# Varying a nanobody against the ribonuclease P protein component

We began with a nanobody of 118 residues, modelled with its CDRs and part of its framework resting against the protein component of ribonuclease P.

Target: MMTLYSFSTEVRLRCAADYQGVFDGALFKVHQPHFLFLAKPSEQLQSRLGVIVAKKKVRRAHERNRIKRLARESFRLHQQQLGLLDIVVMPKIGIEAVSNADLHQQLEFAWQKLQRQAKKYQKVAVSPSLH

Starting design: QWQLVESGGGLVQAGGSLRLSCTASGFTGGPYNAGWYRQTAGNEREWVAFIASSGMAFYADSVKGRFTISRDNAKNTVYLQMNSLKPEDTAVYYCATRPSGYRGSISWGQGTPVTVSS

Modelled complex:
Amino acid sequence: MMTLYSFSTEVRLRCAADYQGVFDGALFKVHQPHFLFLAKPSEQLQSRLGVIVAKKKVRRAHERNRIKRLARESFRLHQQQLGLLDIVVMPKIGIEAVSNADLHQQLEFAWQKLQRQAKKYQKVAVSPSLH
Amino acid sequence: QWQLVESGGGLVQAGGSLRLSCTASGFTGGPYNAGWYRQTAGNEREWVAFIASSGMAFYADSVKGRFTISRDNAKNTVYLQMNSLKPEDTAVYYCATRPSGYRGSISWGQGTPVTVSS
């Protein structure tokens, strides 16, 4: 069985408090043409993903499910390299017209940008030469 | 299966230092994430610091600049160097590990008490 591709409950932001924690404490922010990413360090010893797809931004239910599936699949493929982040992903208006391949590329670029921001943050936060 | 053995706790005066160690055994070489949590009586366990299998480390604001987490992969051991200790750092410290990637549950050590006196 291909358990590496299942989206288990341990890798999800599960409740309003989890999402609010990212909104209030986000240290990292990445824009792509059709996605916004917010992230903070995770307290759960693994990266977690929350996907918010508002009905007013993506009206059709099967399109909301497509976007969630794409984000979750991309996350699963990159989770080991993400540096233990809680991440909220939100689509932007216009995303329904974008191909799976283009959305996948935007997601891949975003994970890389988040990794770079997290590495930079770690170096600044622990450097004694800063003070 | 997985066994976490913590050491290095004890009693120390404020301003002092301690080094906690956590050795993981019974696990055949997959990458893992590790961290330290602490708990005071009557409160929920709170995270202190964690280190990814890549070596990237993060700290709670209350310990940033005073505590350093590190790992020795050859020994399957994670360390927490605690400097400039304060009475507020008094707690039972728990090591925790989780296999890197998508699946796996967190494993907990038994805890090691740390007491910081004024």

Numbering runs sequentially along each chain, without an antibody scheme. The binder's N33, Y37, W47, F50 and R98 gathered around the target loop from S42 to Q46. CDR2 also met the target's L84 and the helix bearing A118 to Q122, while CDR3 reached toward the target's N-terminus.

Every structure here, and every verdict on binding, was computed rather than measured.

## Trial 1: A57I/Y102G

The A57I/Y102G mutations enhanced predicted affinity, and this variant became the current lead. In CDR2, I57 kept the backbone hydrogen bond to target Q122 and added packing against it. In CDR3, G102 gave up tyrosine's contacts with target S6, F7, V11 and R76 for a backbone hydrogen bond to S8. Meanwhile, binder F58 gained target F28, L85 and A118. That hydrophobic packing may explain the gain, but we cannot credit either mutation alone.

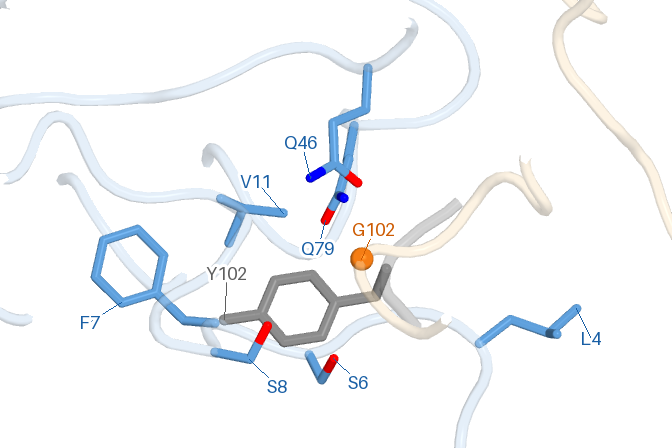
Y102G near target S6, F7, S8 and V11, with the old side chain gray, the new residue orange and the target blue. Here and below, any dashes link polar atoms that lie close in one sampled model; a bond that most other predictions lack is treated as absent in the text.

## Trial 2: R103Y

Predicted binding after R103Y remained comparable. This CDR3 arginine had only grazed target S6 and E10, and tyrosine likewise skimmed T3, L4 and S6. Although binder R98 gained a salt bridge to target E10, the current lead stood.

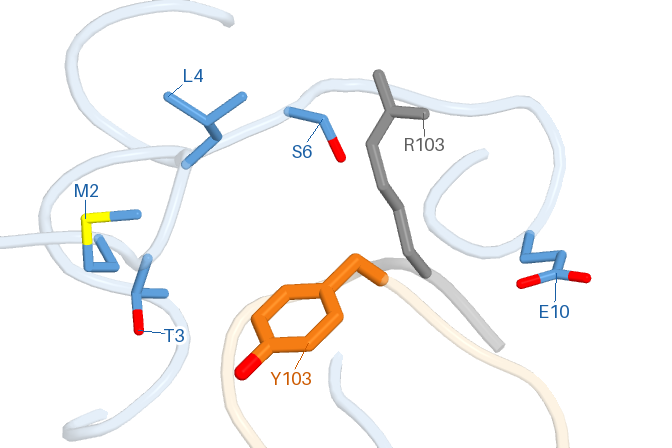
R103Y beside target T3, L4, S6 and E10.

## Trial 3: N33L

The N33L variant's modelled grip was far looser than before. In CDR1, asparagine had hydrogen-bonded to the backbone of target L45 and rested against L45 and L84. With leucine, the binder could not be placed reliably, so we have no new contacts to interpret.

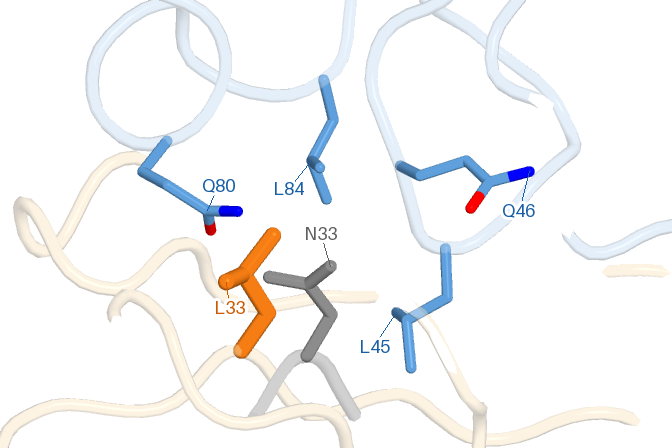
N33L with target L45, Q46, Q80 and L84.

## Trial 4: R98G

Given R98G, computed binding dropped. This CDR3 arginine had lain along target L45 and Q46 and hydrogen-bonded to the Q44 backbone. Glycine made no lasting contact, the binder shifted, and its K64 lost packing against target Y121. The arginine probably helped hold the binder in position.

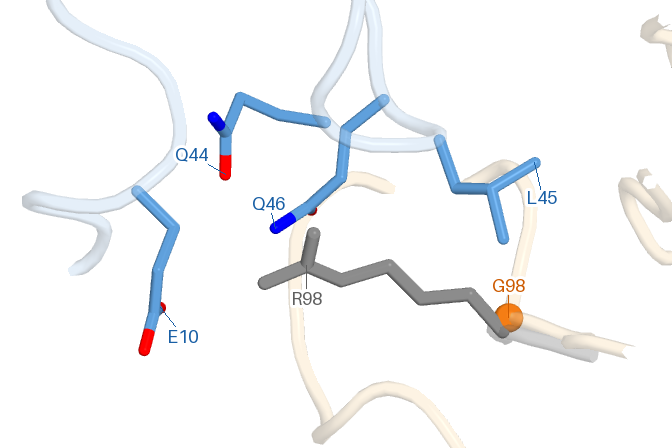
R98G with target E10, Q44, L45 and Q46.

## Trial 5: I51R/S100I

With I51R/S100I, predicted affinity held. Position 51 in CDR2 only brushed target L84 with either side chain. In CDR3, I100 leaned on target Q80, which serine had scarcely reached, but the pair brought no net benefit and was not kept.

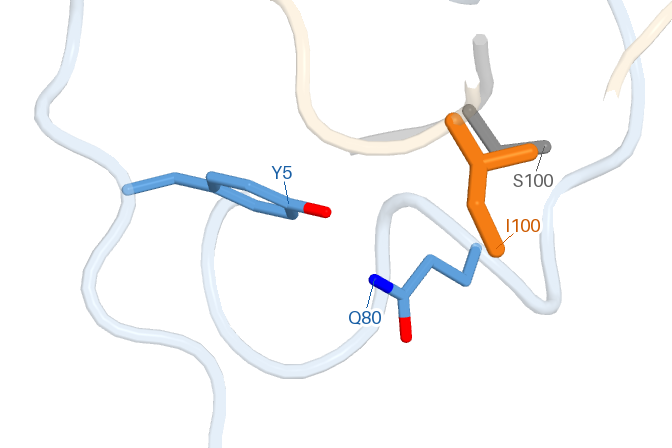
S100I near target Y5 and Q80.

## Trial 6: G55N

The G55N variant was expected to bind about as well as the current lead, which stayed in place. Both residues at this CDR2 position made only glancing contact with target Q122, so the added amide apparently found little to do.

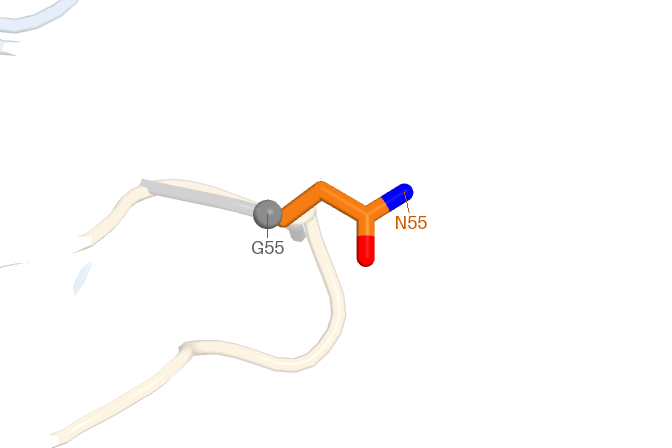
G55N, with no target residue near enough to draw.

## Trial 7: G104K

The G104K mutation was neutral for predicted affinity and was left behind. This CDR3 glycine sat just within reach of target E10. You might imagine a lysine pairing with that acid, but it formed no persistent contact with the target.

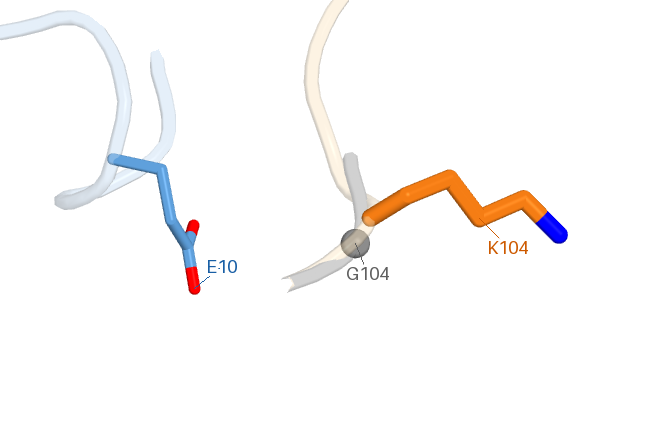
G104K and target E10.

## Trial 8: F50L

Predicted binding after F50L improved greatly, giving us a new lead. In CDR2, phenylalanine had pressed against target S42, E43, L45 and L84, whereas leucine touched them only lightly. Its neighbours gained, however: binder W47 now packed against target P41, and binder F58 against target L84. A smaller hydrophobic residue plausibly let those aromatic rings settle closer.

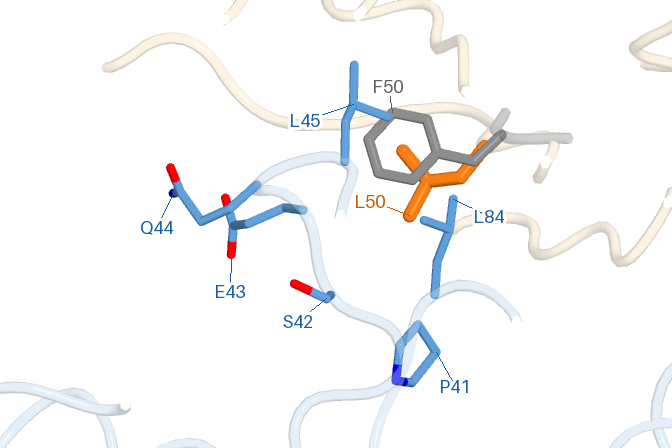
F50L among target P41, S42, E43, L45 and L84.

## Trial 9: N33G

The N33G variant's modelled grip was about as tight as before, so N33 stayed. Glycine lost the hydrogen bond to target L45 and most of the packing. Elsewhere, binder Y32 picked up target Q46 and Q80, and binder R98 bonded to the target's L45 backbone, which may have compensated.

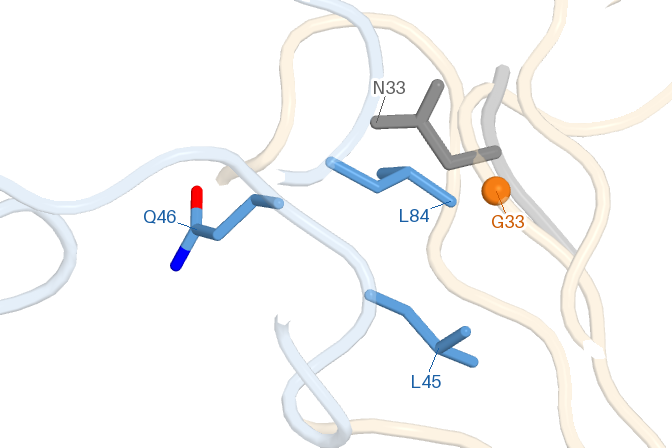
N33G with target L45, Q46 and L84.

## Trial 10: R98L/G101Q

Given R98L/G101Q, computed binding dropped sharply. Within CDR3, L98 still lay against target L45 and Q46, but its nonpolar side chain could not bond to the Q44 backbone. Binder K64 also lost a hydrogen bond to target Y121. New contacts from binder Q101 and S100 to target Q80 did not make up the difference. Losing arginine is a likely cause, though Q101 may share the blame.

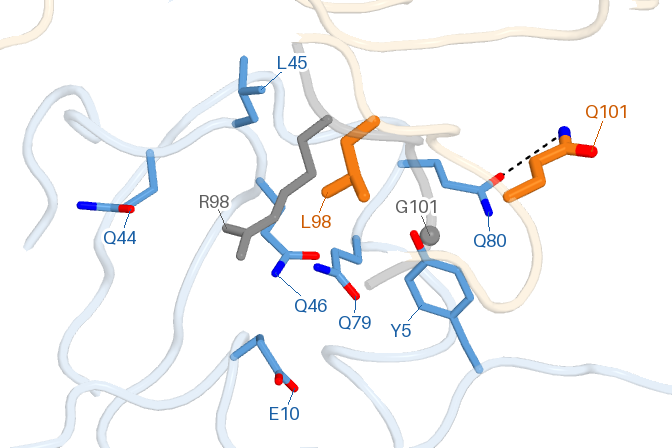
R98L/G101Q with target Q44, L45, Q46 and Q80.

## Trial 11: L50Y/R103L

As a result of L50Y/R103L, predicted affinity decreased greatly. Y50 packed against target P41, L45 and L84 and hydrogen-bonded to the G83 and L84 backbones, while L103 met target L4. Yet binder W47 and F58 lost the very contacts they had gained with L50. This suggests that a ring at 50 crowded its neighbours, although L50Y was not tested alone.

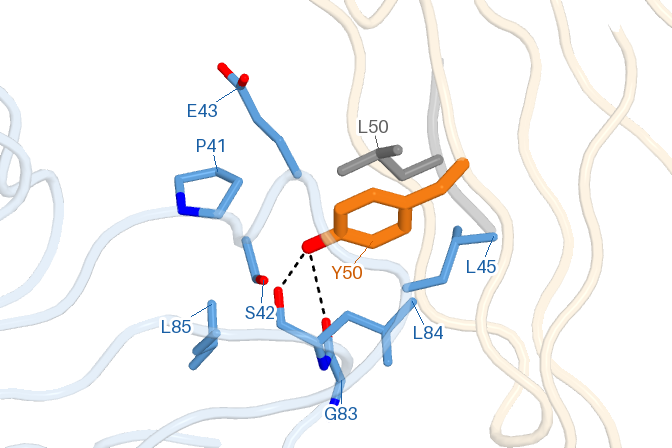
L50Y among target P41, L45, G83 and L84.

## Trial 12: M56S

The M56S variant was expected to bind less tightly than the current lead. This CDR2 methionine had rested on A118 and K119 of the target helix, while serine merely skimmed target G83 and Q122. A short, polar side chain probably could not cover that surface.

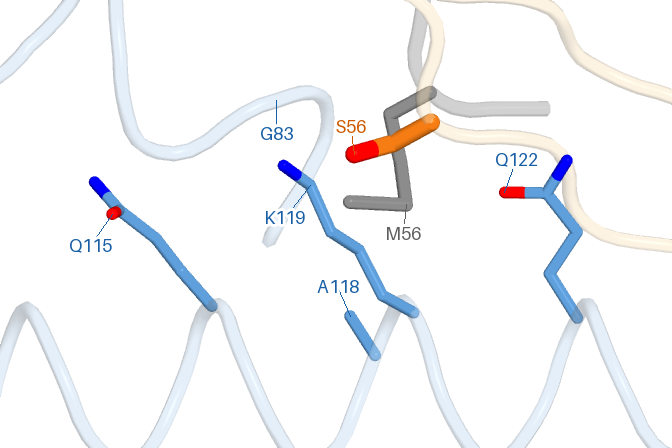
M56S facing target G83, A118, K119 and Q122.

## Trial 13: G55S

The G55S mutation was neutral for predicted affinity and was not retained. In the current lead, G55 made a backbone hydrogen bond to target Q122. Serine left only a faint contact, suggesting that this bond contributed little.

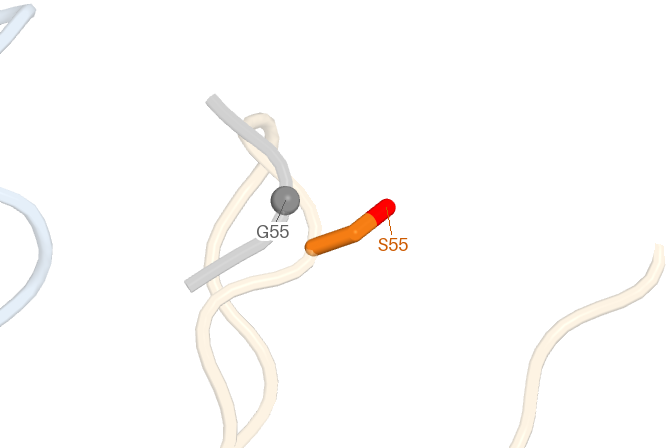
G55S, with no target residue within drawing distance.

## Trial 14: I51M

Predicted binding after I51M improved, and the variant became the current lead. Like isoleucine, methionine hardly reached target L84, but the adjacent binder L50 gained packing against target E43. The flexible, unbranched side chain may have let CDR2 adjust, though its own contacts do not explain the gain.

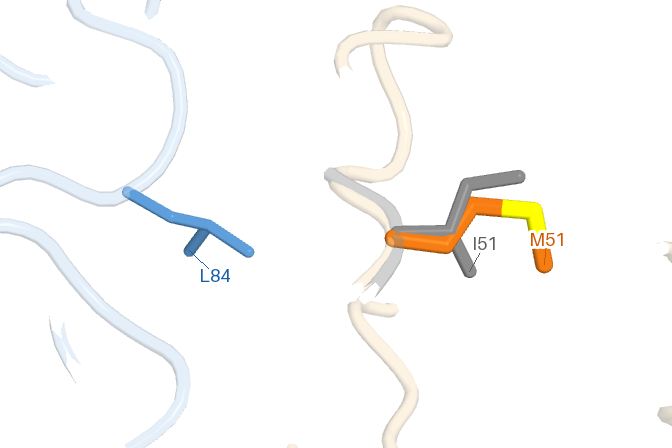
I51M near target L84.

## Trial 15: R103N

The R103N variant's modelled grip was neither clearly tighter nor looser, and R103 remained. A slight contact with target E10 gave way to an equally slight one with S6, as we might expect at the interface's edge.

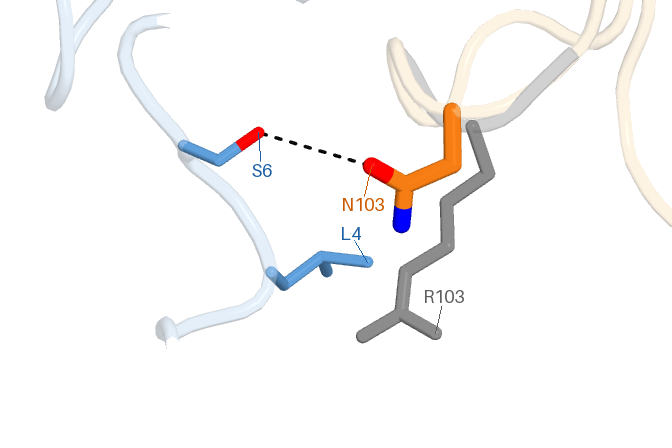
R103N near target L4 and S6.

## Trial 16: I57L/R98N

Given I57L/R98N, computed binding fell steeply. L57 preserved both the hydrogen bond and the packing with target Q122. N98 bonded to the target's L45 backbone but lost Q44 and Q46, and binder L50 lost its packing against target E43. Asparagine's shorter reach is the likelier explanation, although the two mutations were not separated.

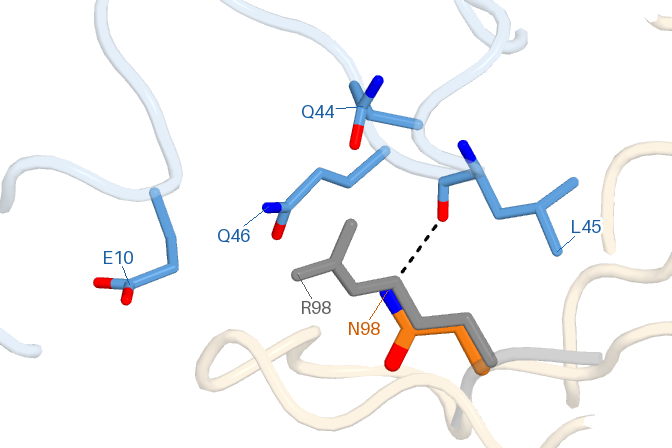
R98N with target E10, Q44, L45 and Q46.

## Trial 17: N33Q

As a result of N33Q, predicted affinity decreased. Glutamine still packed against target L45 and L84 but lost the hydrogen bond to the L45 backbone. Since glycine had lost that bond without penalty, and leucine had fared badly, extra bulk here seems the more plausible problem.

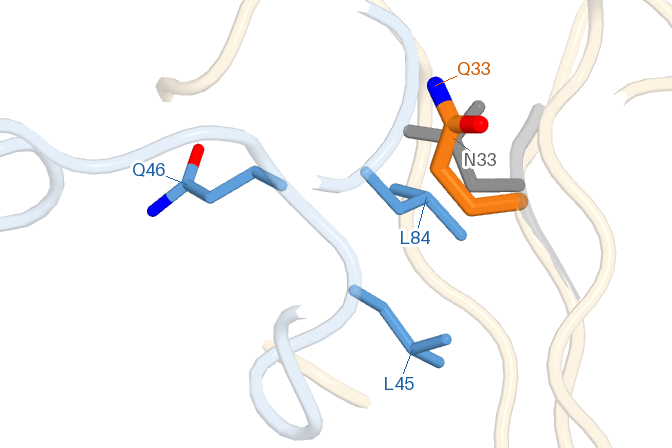
N33Q with target L45, Q46 and L84.

## The final design: F50L/I51M/A57I/Y102G

The best design overall came from trial 14. It carried F50L/I51M/A57I/Y102G and was predicted to bind far better than the start.

Final design: QWQLVESGGGLVQAGGSLRLSCTASGFTGGPYNAGWYRQTAGNEREWVALMASSGMIFYADSVKGRFTISRDNAKNTVYLQMNSLKPEDTAVYYCATRPSGGRGSISWGQGTPVTVSS

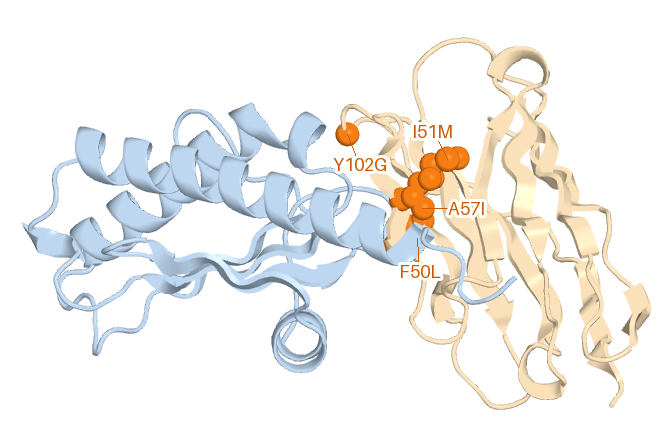
The final complex, with the target pale blue, the binder pale orange and the side chains changed by F50L/I51M/A57I/Y102G as orange spheres.

So what did this target want? The predictions favored a binder that held the target's P41 to Q46 loop through hydrogen bonds to its backbone, while covering L84 and the nearby helix with hydrophobic side chains. On the loop side, that meant arginine at binder position 98, long enough to pack and polar at its tip, and a compact asparagine or glycine at 33. Toward the helix, it meant methionine at 56, with I57 alongside, though that isoleucine's benefit was seen only together with G102.

Between these patches, the predictions favored leucine at binder position 50 and methionine at 51. The binder's Y37, W47 and F58 also carried contacts but were never varied, while positions 55, 103 and 104 tolerated single mutations without gain.

The predictions argued against replacing R98, enlarging residue 33, shortening M56 to serine or placing an aromatic ring at 50, where one residue's extra contacts appeared to come at its neighbours' expense.